Designing a minibinder against a PTS EIIA type-4 domain-containing protein

The target is a PTS EIIA type-4 domain-containing protein from Bacilli.

Target sequence: MRSVILVGHGDGCLGMKQSAESILGEQSNLTAISLGMSEGMESYVSRLEKTISEQEQFGFNEWLILSDIKGGTPSNVATLVAKNSSIIHVVSGYHLAMILTACTNETILPDDLIQETTQMIQKII

Starting binder sequence: SRRLRRRAARIERRVRRTYARMLEAGGLGRFAVALAFLFEQLVRYFEKLEAAGDGLTREELERSVLDIESISRGFFLAVRRARRAAAQ

All structures and binding changes described here are computed predictions, not laboratory measurements.

1. The predicted interaction of the R44E, S70R, I71K variant is far weaker than that of the starting design, which remains the template, the best design so far. In the template, binder R44 forms a salt bridge with target E116, while binder S70 and I71 sit against target N105. The variant cannot be placed reliably. Reversing the charge beside E116 and crowding N105 with long cationic side chains are both plausible causes.

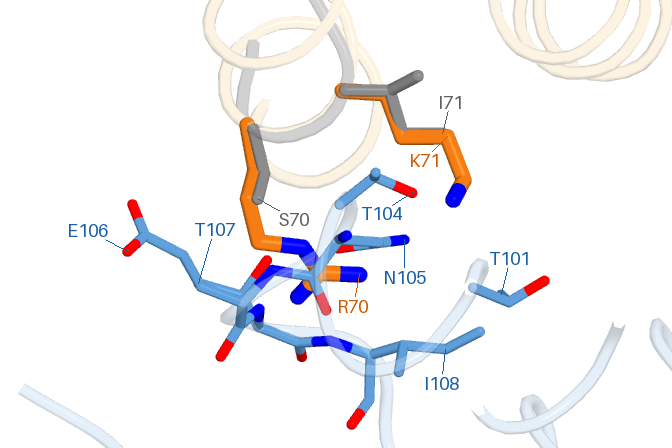
S70R and I71K overlaid on the template's pose, with old side chains in gray, new ones in orange, and target T101 and T104 through I108 in blue. The close-ups each come from a single predicted structure, whose polar contacts are dashed; a bond that most other predictions lack is treated as absent in the text.

2. The R63Q substitution seems to do little to predicted binding and is not kept. In the binder's third helix, either side chain hydrogen-bonds to the backbone of target T107 and rests on target L109, suggesting that this contact needs no positive charge.

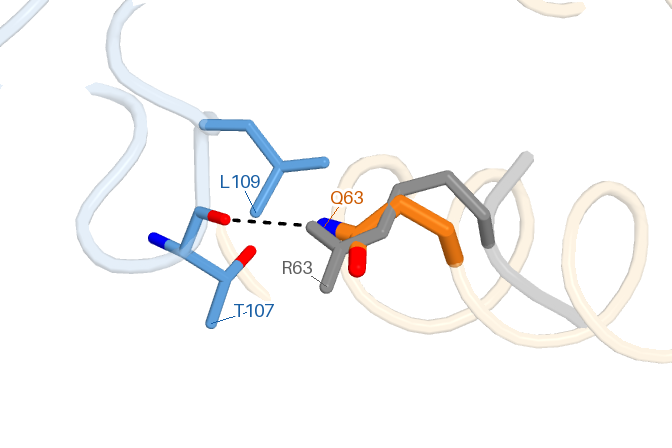
R63Q beside target T107 and L109.

3. Applied to the template, V33T is predicted to be binding-neutral, so valine stays. This residue of the binder's second helix lies against target I23. Threonine has a similar branched shape and preserves the contact, apparently at no cost for its hydroxyl.

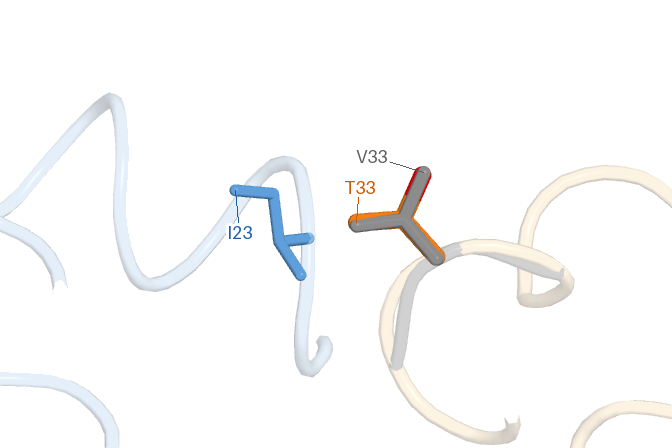
V33T beside target I23.

4. The modelled interaction of the F31A, I71F, R73M variant loses strength, and the template stands. Binder F71 extends its packing from target N105 to T101 and T104, but positions 31 and 73 give up glancing contacts. Binder S70 also trades hydrogen bonds with target N105 and E106 for one with T107, and binder A34 leaves target L24. The larger ring may disturb its neighbours, though no single substitution can be blamed.

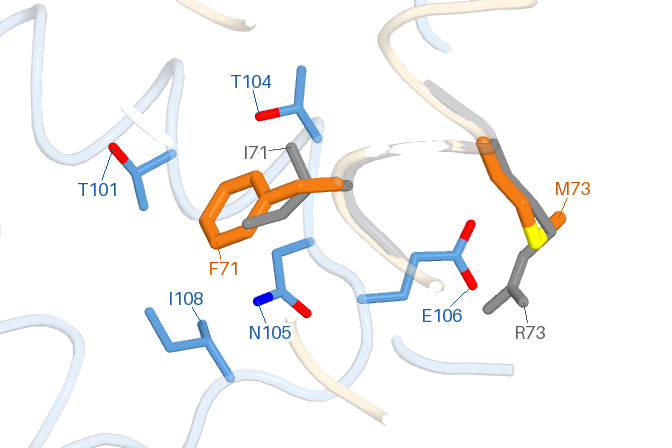
I71F and R73M with target T101, T104, N105, E106 and I108.

5. The G27N substitution seems to help predicted binding and enters the template. Neither residue at this binder loop position makes a consistent contact with the target, so contacts do not explain the gain. Replacing a flexible glycine might steady the loop, but that is conjecture.

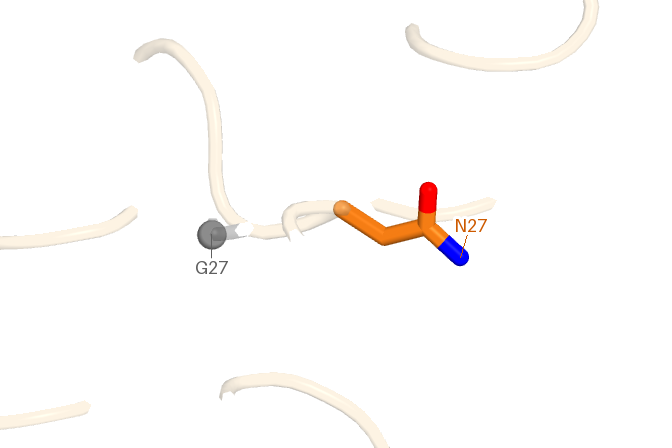
G27N, with the previous binder overlaid on the new pose and no target residue near enough to draw.

6. Applied together, K48Y, I71V and G74D strongly disfavor predicted binding and are dropped. In the template, binder K48 pairs with target E116, binder I71 meets target N105, and binder G74 has no stable partner. The variant's placement is too uncertain to read contacts from. Tyrosine cannot preserve the salt bridge, but the shorter valine or the new carboxylate could also contribute.

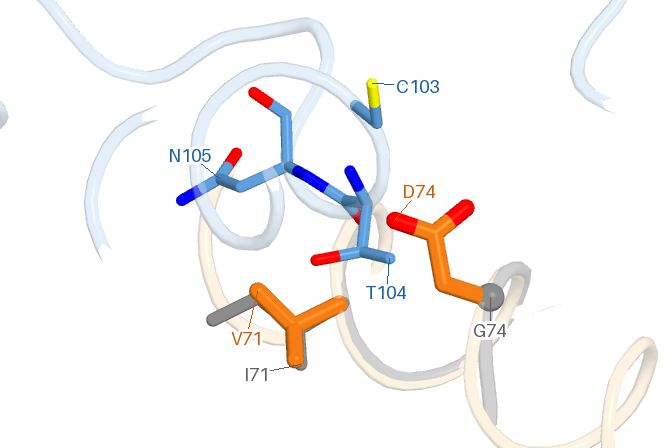
I71V and G74D overlaid on the template's pose, with target C103, T104 and N105.

7. The interaction made by the R44L variant is computed to be far weaker, so arginine stays. Leucine loses both the salt bridge to target E116 and a hydrogen bond to target Q119, and binder R30 lets go of the backbone of target S22. This polar patch of the target appears poorly served by a shorter hydrocarbon side chain.

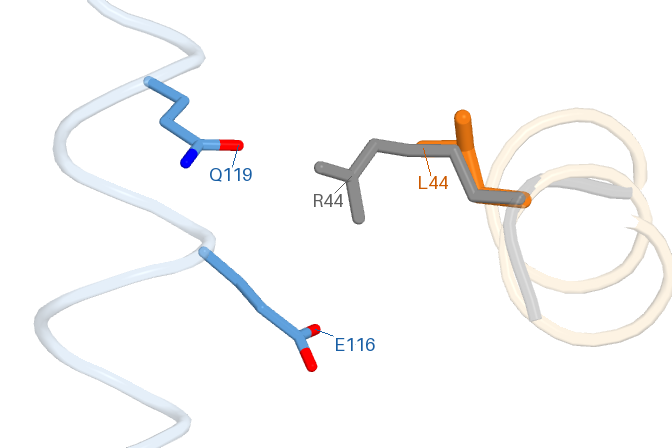
R44L with target E116 and Q119.

8. The F37D substitution seems to hurt predicted binding severely and is discarded. Binder F37, in the second helix, nestles against target L100, T101 and M120, whereas the variant finds no dependable binding position. Aspartate probably fails because it removes the ring's packing surface and brings a charge to a largely nonpolar site.

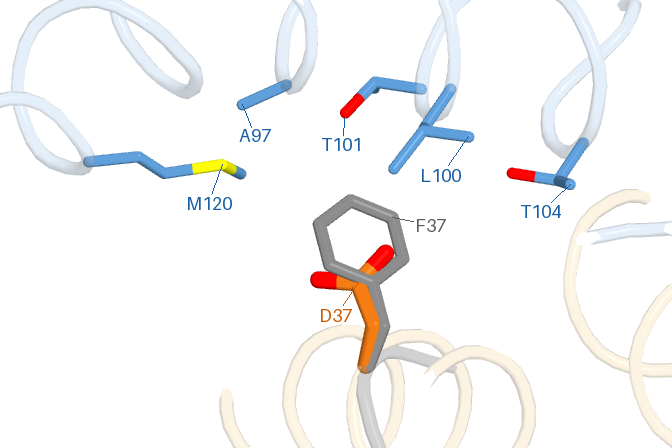
F37D overlaid on the template's pose, with target A97, L100, T101, T104 and M120.

9. Applied to the template, F37Y is expected to disfavor binding strongly, and phenylalanine stays. Tyrosine still touches target L100 and M120 and adds hydrogen bonds to T101 and the A97 backbone, but packing against T101 is lost, as is the bond from binder R30 to target S22. The new bonds may not repay the cost of fitting and desolvating a hydroxyl. With F37D, this suggests a site that prefers a wholly nonpolar side chain.

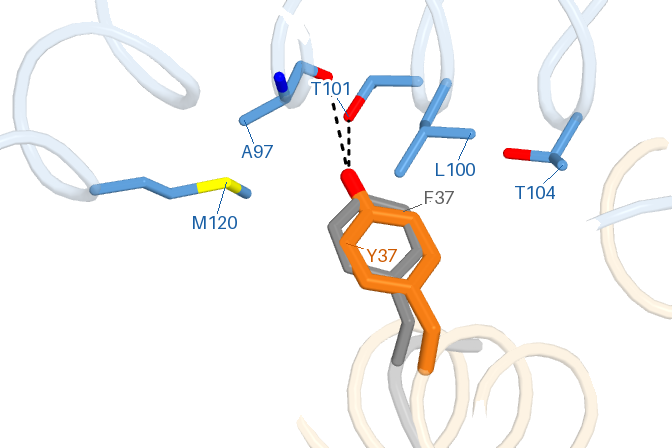
F37Y among target A97, L100, T101, T104 and M120.

10. The modelled interaction of the G74N variant gains strength, making it the new template. Where glycine offered no lasting contact from the third helix, asparagine leans on target T104 and hydrogen-bonds to its backbone, although binder S70 loses its bond to target N105. A neutral amide seems to fill unused space. Unlike the aspartate in variant 6, whose own effect is unknown, its side chain can donate a hydrogen bond.

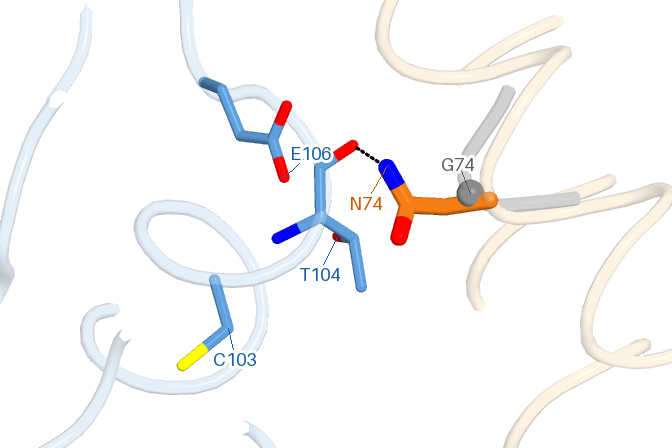
G74N with target C103, T104 and E106.

11. The V33S substitution seems to hurt predicted binding and is not adopted. Serine only grazes target I23, binder A34 loses target L24, and binder R81 loses its contacts with target G25 and E26. Since threonine is tolerated here on an earlier template, the likely problem is lost bulk more than the hydroxyl.

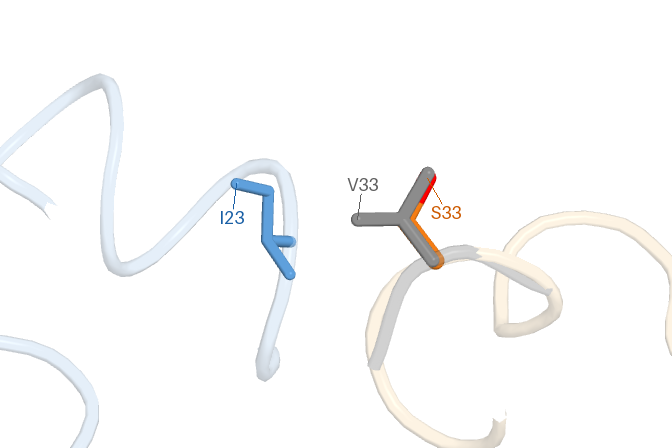
V33S beside target I23.

12. Applied to the template, L38V is roughly neutral for computed binding, so leucine stays. Both side chains reach target T104 from the second helix, suggesting some latitude in size. Meanwhile, target E116 exchanges its salt bridges with binder R44 and K48 for packing and a hydrogen bond with binder Y45, which may compensate.

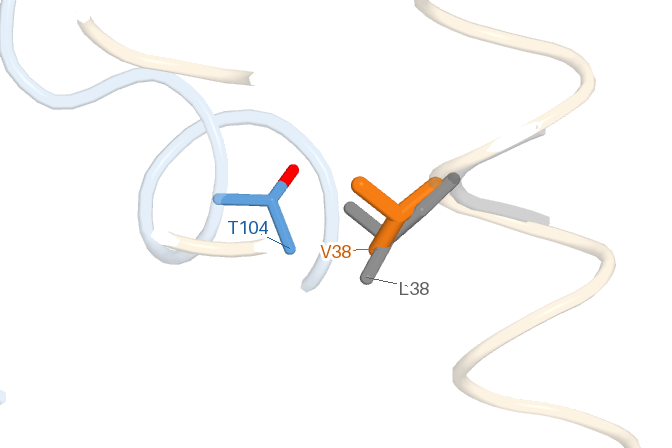
L38V beside target T104.

13. The predicted interaction of the Q41R, K48R, R63Q variant gains strength, and all three substitutions join the template. Binder R41 lies against target M120, which glutamine only brushed. Binder R48 keeps the salt bridge to target E116, and binder Q63 keeps the contacts with target T107 and L109. Elsewhere, binder F31 settles onto target L24, and binder Y45 engages E116 as R44 loses its salt bridge. The added packing at M120 is a plausible source of the gain, but neither Q41R nor K48R is tested alone.

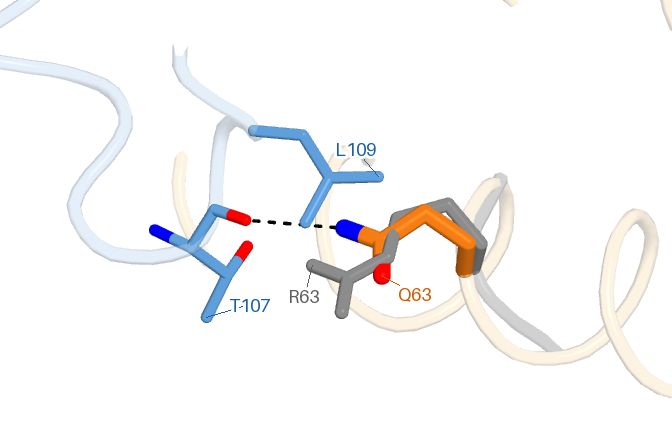
R63Q with target T107 and L109.

14. The combination of R30H, Y45T and R81K seems to hurt predicted binding, leaving the template unchanged. Binder H30 loses the bond to target S22, and binder T45 no longer reaches target E116. Binder K81 still bonds to the backbone of target L24 but lacks arginine's contacts with G25 and E26. Each replacement has less reach, and their effects cannot be separated here.

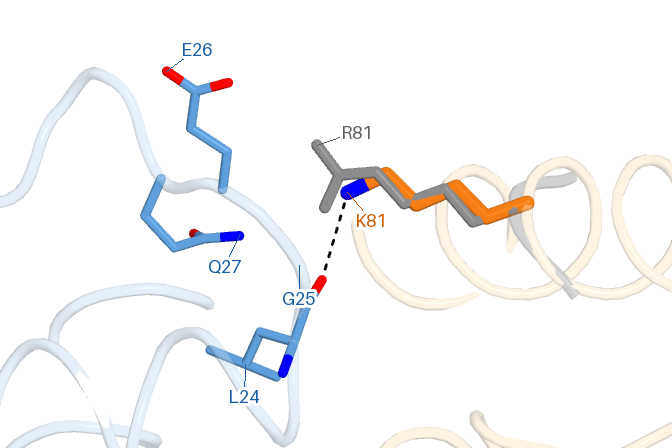
R81K with target L24, G25, E26 and Q27.

15. Applied to the template, R30S is predicted to be binding-neutral and is not kept. In the binder loop, serine gives up the hydrogen bond to target S22 and only skims I23, while binder N74 gains a bond to target E106. The S22 bond therefore looks dispensable, hinting that its loss alone does not explain variants 7, 9 or 14.

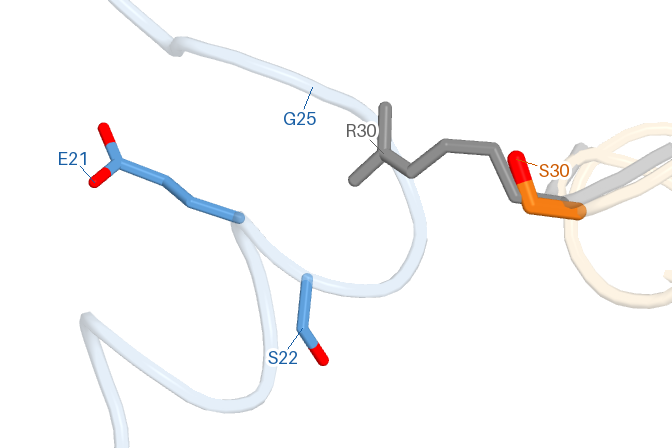
R30S with target E21, S22 and G25.

16. The modelled interaction of the F31M variant keeps about the strength of the template, which retains phenylalanine. Methionine covers target L24 from the binder loop as the ring does, so aromaticity seems unnecessary here. The bond from binder R30 to target S22 again disappears without evident cost.

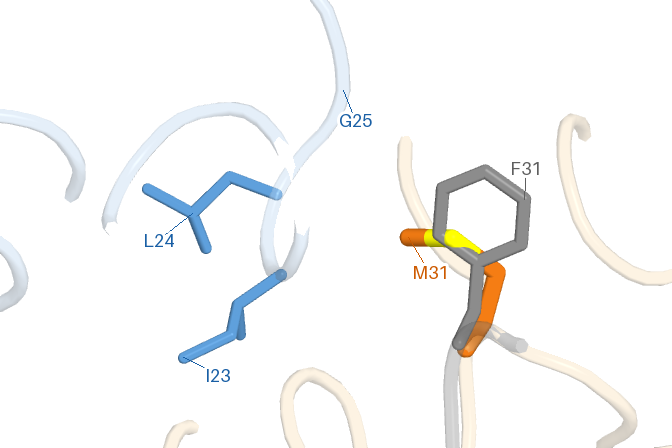
F31M with target I23, L24 and G25.

17. The D67N substitution seems to make no real difference to predicted binding, and aspartate stays. From the third helix, both residues touch target N105 and hydrogen-bond to T107 and the I108 backbone. Asparagine removes a like-charge pairing with target D112 for no clear gain, suggesting that this repulsion matters little.

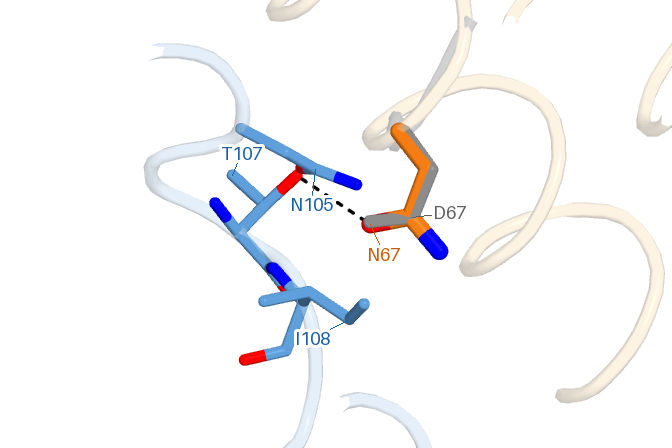
D67N with target N105, T107 and I108.

The best design overall is variant 13, which carries G27N, Q41R, K48R, R63Q and G74N. Its interface is modelled with confidence, and it is predicted to bind far better than the starting design.

Final binder sequence: SRRLRRRAARIERRVRRTYARMLEAGNLGRFAVALAFLFERLVRYFERLEAAGDGLTREELEQSVLDIESISRNFFLAVRRARRAAAQ

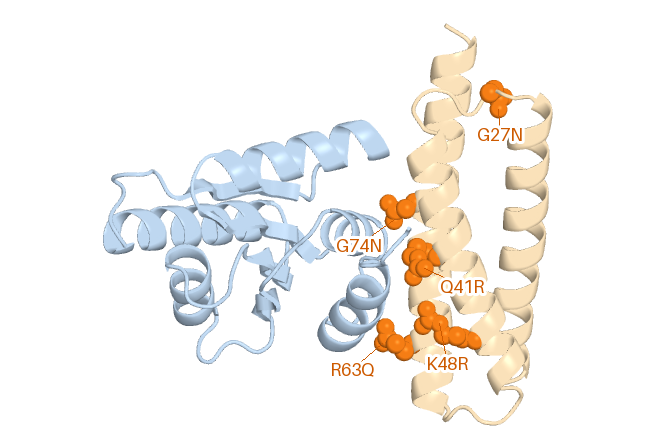
The final complex, with the target in pale blue, the binder in pale orange, and side chains that differ from the start as orange spheres.

The predictions favor a binder whose second helix presents a nonpolar face: phenylalanine at 37 against target L100, T101 and M120, a side chain of valine or threonine size at 33 against target I23, and leucine or valine at 38 against target T104. Beside that face, they favor long side chains with polar ends, with binder R41 on target M120 and binder Y45 and R48 on target E116, although the evidence for these comes from combined substitutions. Binder R44 is worth retaining given the result with leucine, even though its salt bridge is absent from the final model.

Along the third helix, the favored design bonds to the target's backbone: arginine or glutamine at 63 to T107, aspartate or asparagine at 67 to I108, serine at 70 to E106, asparagine at 74 to T104, and arginine at 81 to L24 and E26. In the binder loop, asparagine is preferred to glycine at 27, while 30 accepts serine and 31 accepts methionine. The predictions argue against a charge or hydroxyl at 37, shrinking 33 to serine, and leucine at 44. Replacing binder I71, which rests on target N105, also calls for caution: every variant that does so fares worse, though always alongside other substitutions.